# Antibody Fv design against a cupin domain-containing protein

The target is a cupin domain-containing protein from a Spirochaetaceae bacterium.

Target sequence: MKSNEIPSFFTVHDLHSETLENGVQRGIFNAPGFQFLEYRFAPGAIFPVHSHEANEQMGLVLEGSIEMTIGDESRELSPGDYYYIPRGVPHGVKTLDKPVRVLDLFSPPREDLKR

Starting Fv, with heavy chain (HC) and light chain (LC) each numbered sequentially: VH: QVQLQQPGAELVKPGASVKLSCKASGYNIAYYNMNWVKQRPGQGLEWIGNVFPALGRINYNEKFKNKATLTVDTSSSTAYMQLSSLTSDDSAFYYCVRLGDWDSSYWGQGTLVTVSA VL: EIVMTQAAPSVPVTPGESVSISCRSSKSLVTPHGTIYLNWFLQRPGQSPQLLIYRVSNRASGVPDRFSGSGSETAFTLRTSRVEAEDVGVYYCMQTYETPRTFGSGTKLELK

Co-folded model of the target and the binder:
Amino acid sequence: MKSNEIPSFFTVHDLHSETLENGVQRGIFNAPGFQFLEYRFAPGAIFPVHSHEANEQMGLVLEGSIEMTIGDESRELSPGDYYYIPRGVPHGVKTLDKPVRVLDLFSPPREDLKR
Amino acid sequence: QVQLQQPGAELVKPGASVKLSCKASGYNIAYYNMNWVKQRPGQGLEWIGNVFPALGRINYNEKFKNKATLTVDTSSSTAYMQLSSLTSDDSAFYYCVRLGDWDSSYWGQGTLVTVSA
Amino acid sequence: EIVMTQAAPSVPVTPGESVSISCRSSKSLVTPHGTIYLNWFLQRPGQSPQLLIYRVSNRASGVPDRFSGSGSETAFTLRTSRVEAEDVGVYYCMQTYETPRTFGSGTKLELK
């Protein structure tokens, strides 16, 4: 859905929800200055190492537990834990033994996910 | 092919300072911690500290906080450690290291610092 | 800081023997979700250290399968089966659970 209308109140997956090739579900919310993504992962999932040259990223674990790798640092994160990723820094995620929900914030919005 | 290049040796006088270099190639030095490790001849390993350039973060082992100063010049892909007020206790190998907590680590060949009158 | 103890400073071996090297930490290295931040390095004579085992039991890239690791909490073991001449050197454990990162004192594996 392409829209300049931004709701004041919403559930991200009700606005936009898509399933990626690896079975990961992604909800997308776009505002002019930032973008939220809500990911749902199966247990034992791997989101491969990648980077975002144009965007800084912050995230929050909502449910389950993940192993987040940022550069060469890895940490287990639980619900309520945050992470911050500067522009360009490689990062990846592994989920552990439970389903995972993670909220990611990008600023500026990723151009490939403006939809 | 990650490589960390260090000079082989430095001969210095007591009381002086020395600045050790570590040239990184095969990756972007800004995106990973650069660690420094001390090893006196025939002895064990001591972690000195690290720098994560993209985060502007520097951590020191308290033992070395007043001895070592760590910097990184990302434009030249070179990490530096300055050792100050040198004594014979500072004579050692000093390694720069990209320590992962996963399947690989990358060590320079080490610089032997010798402090002698 | 977490103190890493390797009680044996050296272990003499005959080629072809199996050997175990012990390491203890002053604090549990286990996270609430079960990850264990304990690595092993080998420093061969005249060389820089190289990573052998990460997170207790995972072999680093290129490390022969005769090396294995085990342990939990505060007690850890590195094993090598069928010791070869190239296995001679000093073995260090290291924790990455917290800052400062700390190494064990080292255990030298030497041929009889």

All structures and binding outcomes here are computed predictions, and none has been measured experimentally.

## CDR-H2 and the light-chain loops

Step 1 replaces F with Y at HC position 52, in CDR-H2, where the ring rests against target E73. The modelled interface deteriorates sharply, and the parent sequence is kept. The variant has no reliable docked position, so its contacts cannot explain why one added hydroxyl costs so much here.

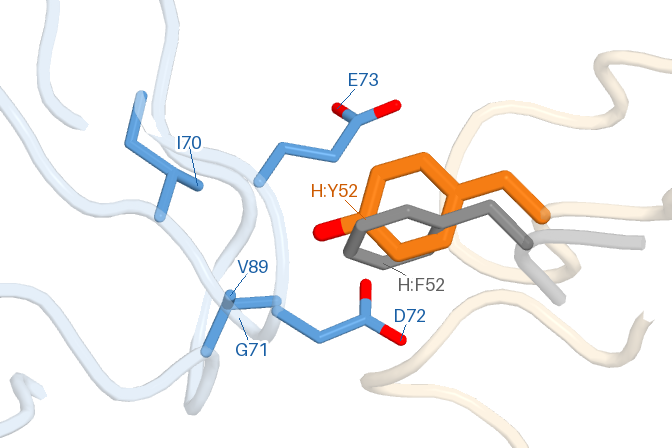
F to Y at HC position 52 near target I70 to E73 and V89, with the old side chain gray, the new one orange and target residues blue. Only one of the repeated predictions is pictured each time, with dashes for its possible hydrogen bonds; the description keeps to bonds found in a majority of the models.

Step 2 changes T to N at LC position 31, in CDR-L1. The threonine lies against target E76 and hydrogen bonds to it. The modelled interface deteriorates greatly, and T stays. No dependable pose emerges. Asparagine can also donate hydrogen bonds, so the shorter, branched shape of threonine may be what fits.

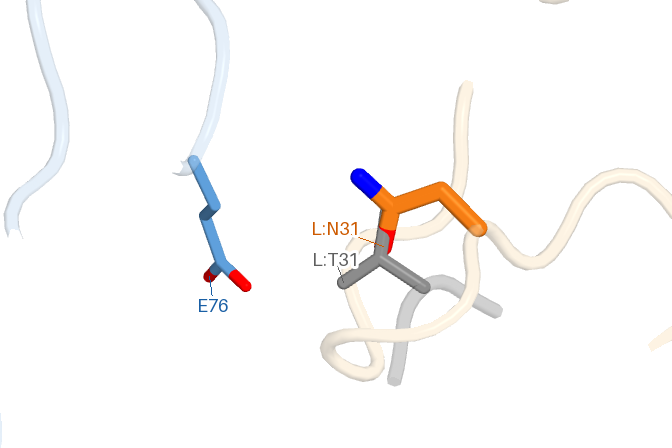
T to N at LC position 31, beside target E76.

Step 3 is T to G at LC position 35, another CDR-L1 residue hydrogen bonded to target E76. The modelled interface deteriorates, and the replacement is dropped. Glycine still reaches E76 through its backbone, but this probably does not make up for a missing polar side chain and a looser loop.

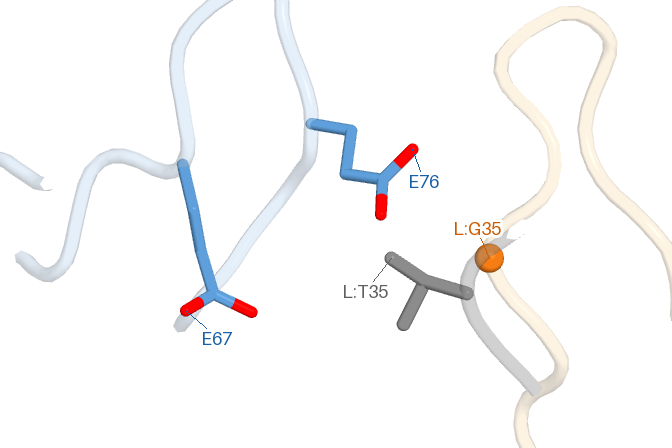
T to G at LC position 35, with target E67 and E76.

Step 4 replaces R with G at LC position 55, in CDR-L2, where arginine forms a salt bridge with target E67. A large deterioration of the modelled interface follows, so R remains. The Fv no longer settles into a credible pose, suggesting that this charge pair helps anchor the light chain.

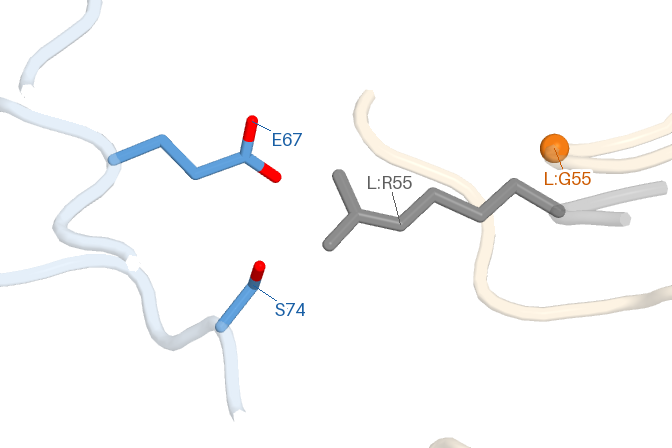
R to G at LC position 55, with target E67 and S74.

## CDR-H2 between target E73 and P86

Step 5 changes L to F at HC position 55, which sits against target Y84 and P86. The modelled interface improves, and this variant becomes the parent sequence. Phenylalanine keeps those contacts and extends to target I70, while HC F52 now meets target V89. The broader ring probably covers this hydrophobic patch more fully than leucine.

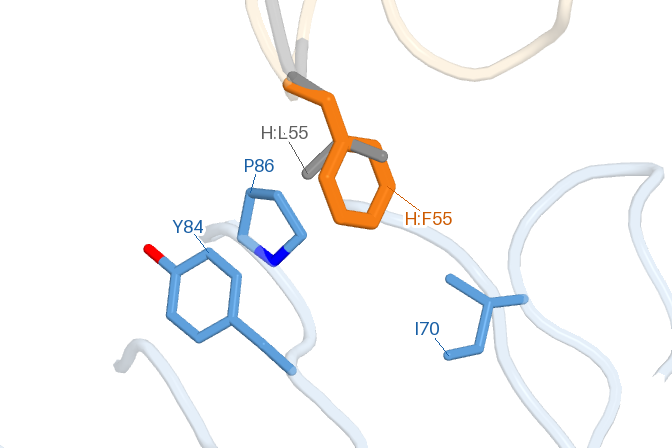
L to F at HC position 55, with target I70, Y84 and P86.

Step 6 returns to F to Y at HC position 52, whose ring now touches both target E73 and V89. The modelled interface is essentially unchanged, and the parent sequence retains F. Tyrosine stays on E73 but loses V89. The contrast with step 1 suggests that tolerance of the hydroxyl depends on neighbours, with HC F55 perhaps steadying the loop.

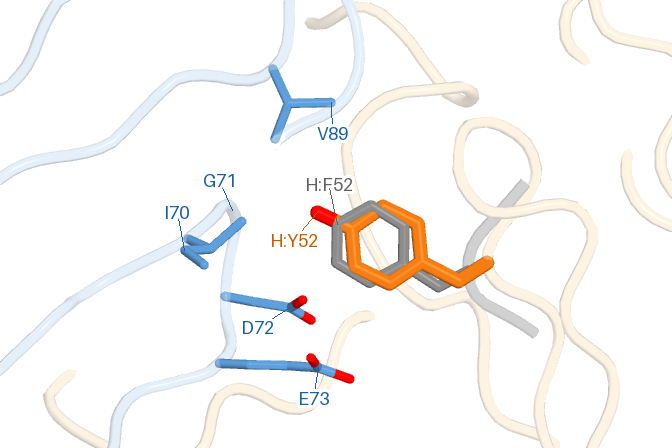
F to Y at HC position 52, with target I70 to E73 and V89.

## The loops around target D72 to D81

Step 7 combines P to K at HC position 53, W to M at HC position 102, H to K at LC position 33 and T to I at LC position 99. HC P53 and LC T99 have no lasting target contact, and HC W102, in CDR-H3, leans on target T69. LC H33 hydrogen bonds to target S65, S78 and, through backbone, E76, and lies against S65, E76 and L96.

The modelled interface improves, and all four enter the parent sequence. LC K33 runs along target E76, L77 and S78 and forms a salt bridge with D81. HC M102 touches target T69 and D72, while HC K53 and LC I99 make no steady contact. HC D101 gains contact with target E73, and LC T35 loses its bond to E76. Lysine plausibly suits this acidic surface, but no single replacement can be credited.

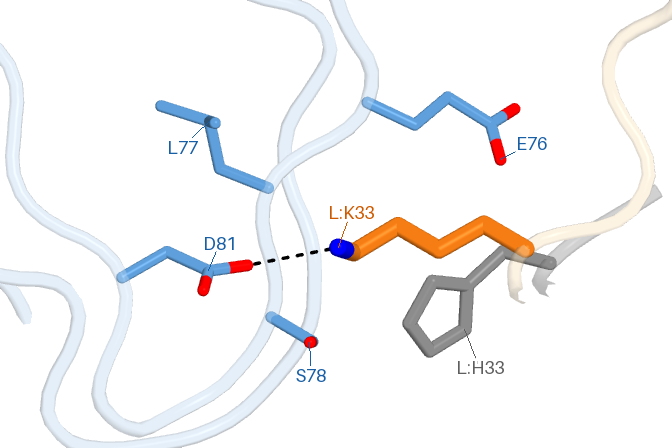
H to K at LC position 33, with target E76, L77, S78 and D81, and the old binder laid onto the new pose.

Step 8 is G to P at HC position 100, a CDR-H3 residue that only grazes target D72. The modelled interface deteriorates, so glycine is retained. Proline makes no persistent contact, and HC M102 comes away from target T69. Its rigid ring and lack of a backbone NH may be a poor match for this loop.

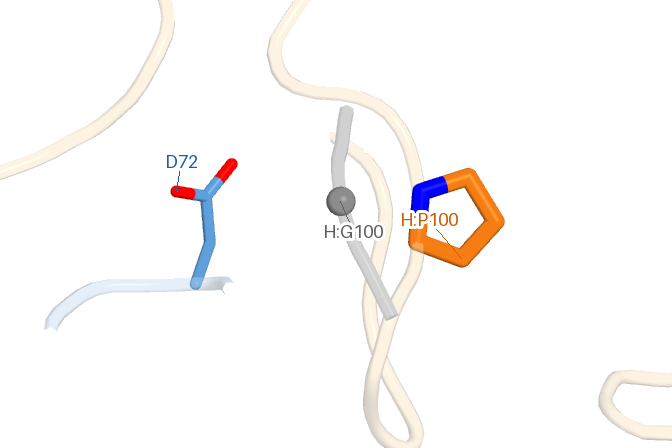
G to P at HC position 100, beside target D72.

Step 9 makes four HC replacements: Y to L at position 31, G to R at position 100, D to R at position 101 and M to L at position 102. HC Y31, in CDR-H1, covers target G88, V89 and P90, HC G100 grazes D72, and HC M102 touches T69 and D72. HC D101 hydrogen bonds to the backbone of target D72 and S74, lies against E73 and S74, and forms a salt bridge with R75.

The modelled interface deteriorates markedly, and none is kept. HC L31 preserves the tyrosine's contacts and HC R100 still only brushes target D72, but HC R101 and L102 disengage. LC K33 also loses its salt bridge. New packing by HC Y32, N33 and F52 does not compensate. The detachment of CDR-H3 is a likely cause, though the replacements cannot be separated.

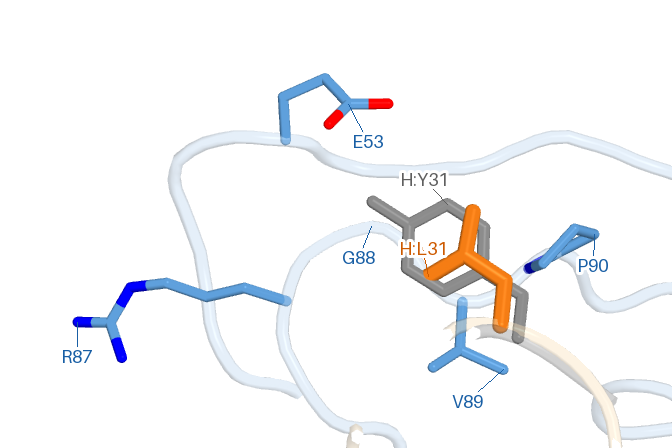
Y to L at HC position 31, with target E53 and R87 to P90.

Step 10 changes R to Y at HC position 57, the CDR-H2 salt-bridge partner of target E73. The modelled interface deteriorates severely, leaving the parent sequence as it is. Tyrosine hydrogen bonds to E73, and HC N33 gains packing on target D72. A neutral donor seems a poor substitute for positive charge beside these adjacent acids.

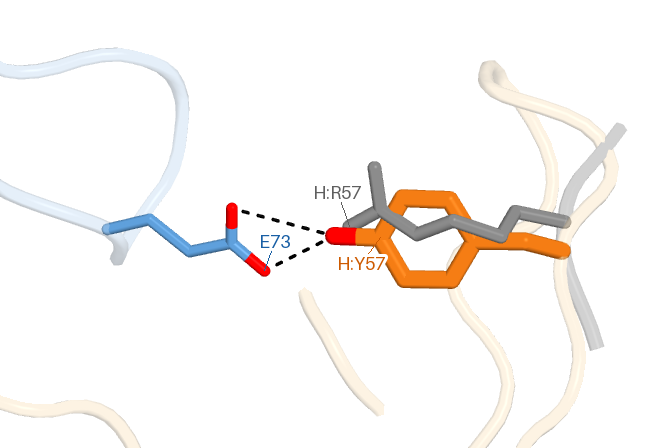
R to Y at HC position 57, beside target E73.

Step 11 combines Y to S at HC position 32, F to Y at HC position 52, M to D at HC position 102 and Y to W at LC position 37. HC Y32 rests on target G71 and D72, HC F52 on E73 and V89, and HC M102 on T69 and D72. LC Y37 hydrogen bonds to the target S74 backbone and touches R75.

The modelled interface deteriorates by a wide margin, and the set is discarded. HC S32 keeps only target D72, HC Y52 only E73, and LC W37 only R75. HC D102 loses contact, and the salt bridge from LC R55 to target E67 breaks. Lost packing and an added acid near D72 may both contribute. Tyrosine at HC position 52 is neutral alone in step 6, so it is unlikely to be the sole cause.

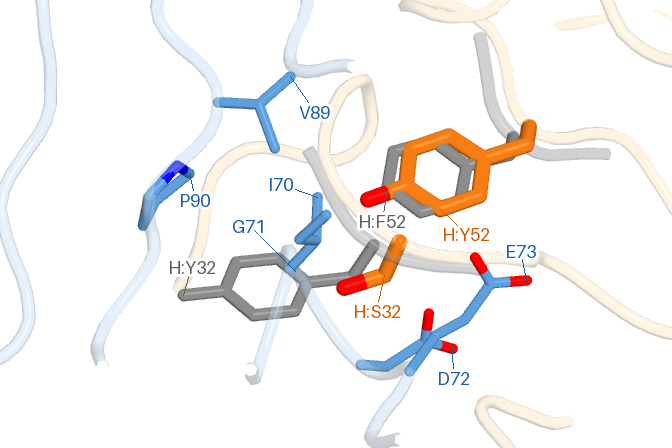
F to Y at HC position 52 and Y to S at HC position 32, with target I70 to E73, V89 and P90.

Step 12 replaces D with N at HC position 101. The aspartate bonds to the backbone of target D72 and S74, touches E73 and S74, and pairs with R75. The modelled interface improves, giving a new parent sequence. Asparagine gives up the salt bridge and packing but keeps the hydrogen bonds. HC G100 gains a backbone hydrogen bond to target D72, and HC M102 spreads onto E73 and S74. Removing a negative charge with little change in shape probably lets CDR-H3 settle against the acidic D72 and E73.

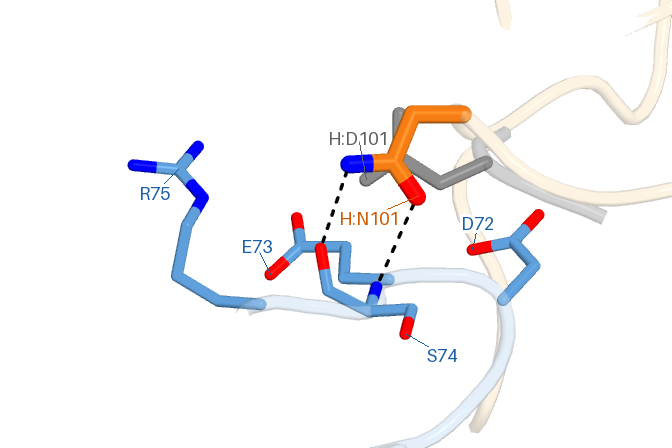
D to N at HC position 101, with target D72, E73, S74 and R75.

Step 13 is Y to D at HC position 32, where the CDR-H1 ring lies over target G71 and D72. The modelled interface deteriorates steeply, and Y stays. Aspartate touches D72 and hydrogen bonds to its backbone, but brings like charges together. The contacts that HC G100 and M102 gain in step 12 disappear. Repulsion and loss of the ring are both likely causes.

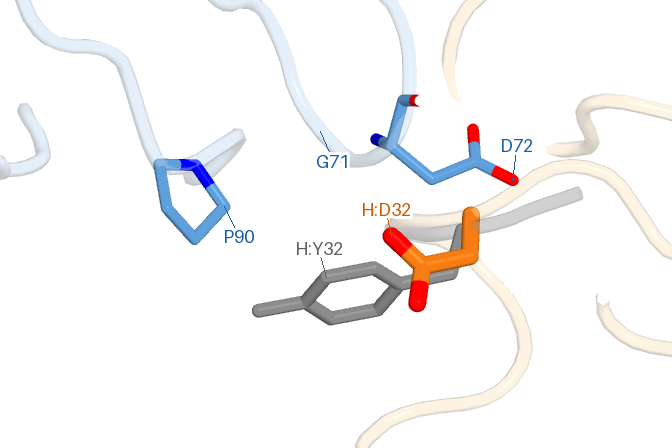
Y to D at HC position 32, with target G71, D72 and P90.

## CDR-L1 and CDR-H3 along the target S74 strand

Step 14 changes Y to F at LC position 37, which hydrogen bonds to the backbone of target S74. The modelled interface deteriorates, and the parent sequence keeps tyrosine. Phenylalanine rests on target R75 without that bond, as tryptophan does in step 11. The hydroxyl therefore appears to be what matters.

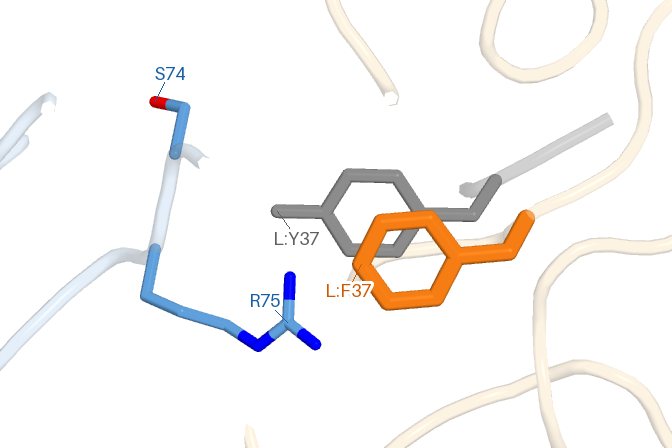
Y to F at LC position 37, with target S74 and R75.

Step 15 combines L to A at HC position 99, N to E at HC position 101, M to T at HC position 102 and K to H at LC position 33. HC L99 skims target D72, HC N101 bonds to the D72 and S74 backbone, and HC M102 spans T69 and D72 to S74. LC K33 touches target E76 and pairs with D81.

The modelled interface deteriorates, so none carries forward. HC A99 and E101 preserve the earlier contacts, but HC T102 reaches only target D72, and LC H33, still on E76, has a hydrogen bond to D81 in place of the salt bridge. HC Y31 gains a hydrogen bond to target E53, while HC G100 loses its bond to D72. Restored negative charge, reduced packing and the lost charge pair could each contribute.

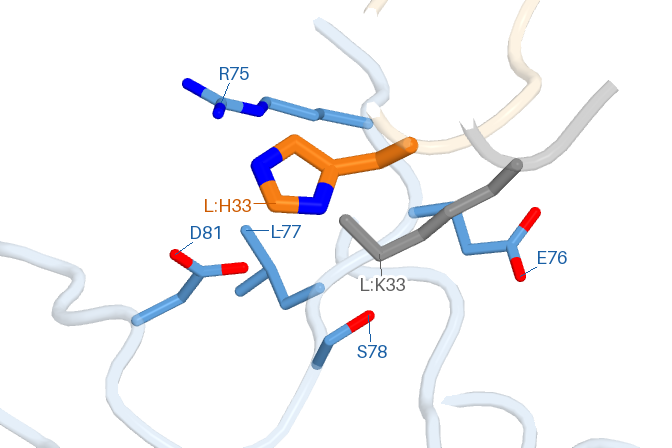
K to H at LC position 33, with target R75 to S78 and D81.

Step 16 replaces T with R at LC position 35, which in this parent sequence again hydrogen bonds to target E76. The modelled interface holds about level, and T is retained. Arginine forms salt bridges with target E67 and E76. The contacts do not explain the lack of gain, though ordering a long, well-hydrated side chain may offset the attraction.

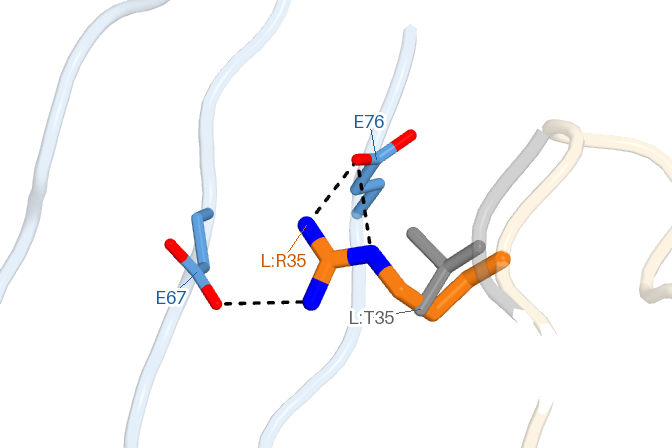
T to R at LC position 35, with target E67 and E76.

## The whole complex

The best design comes from step 12. It carries K53, F55, N101 and M102 on the HC, and K33 and I99 on the LC. Its modelled interface is confidently predicted and greatly improved over the start.

Final sequence: VH: QVQLQQPGAELVKPGASVKLSCKASGYNIAYYNMNWVKQRPGQGLEWIGNVFKAFGRINYNEKFKNKATLTVDTSSSTAYMQLSSLTSDDSAFYYCVRLGNMDSSYWGQGTLVTVSA VL: EIVMTQAAPSVPVTPGESVSISCRSSKSLVTPKGTIYLNWFLQRPGQSPQLLIYRVSNRASGVPDRFSGSGSETAFTLRTSRVEAEDVGVYYCMQTYEIPRTFGSGTKLELK

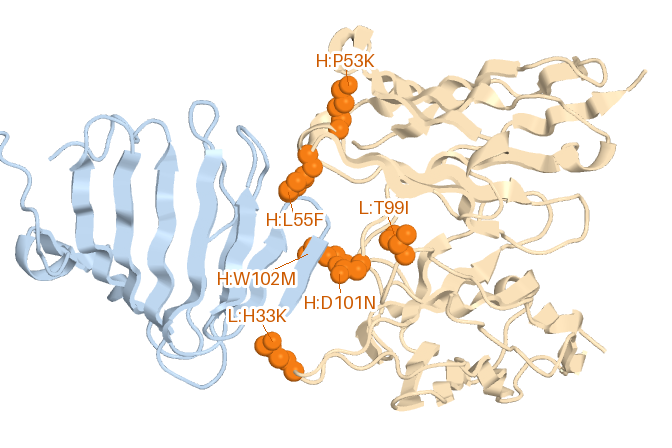
The final complex, with the target pale blue, the binder pale orange and side chains that differ from the start as orange spheres.

## What the target wants from a binder

The predictions favor positive charge facing the target's acids: HC R57 at E73, LC R55 at E67 and, with support only from combined replacements, LC K33 at D81. More charge is not automatically better, as LC position 35 shows.

Along target D72 to E76, they favor neutral hydrogen-bonding residues: HC N101 and LC Y37 against the backbone, and LC T31 and T35 at E76, with flexible HC G100 beside D72. HC N33 also bonds to target D72 and E73, but is never varied.

Aromatic rings supply much of the predicted packing, with HC F55 on target I70, Y84 and P86, HC Y32 on G71 and D72, and HC F52 on E73 and V89. HC Y31 covers target G88 to P90 and HC M102 lies over T69 and D72 to S74, though neither is tested alone.

The predictions argue against acids near target D72, proline at HC position 100, removal of either anchoring arginine, and loss of the hydroxyl side chains in CDR-L1.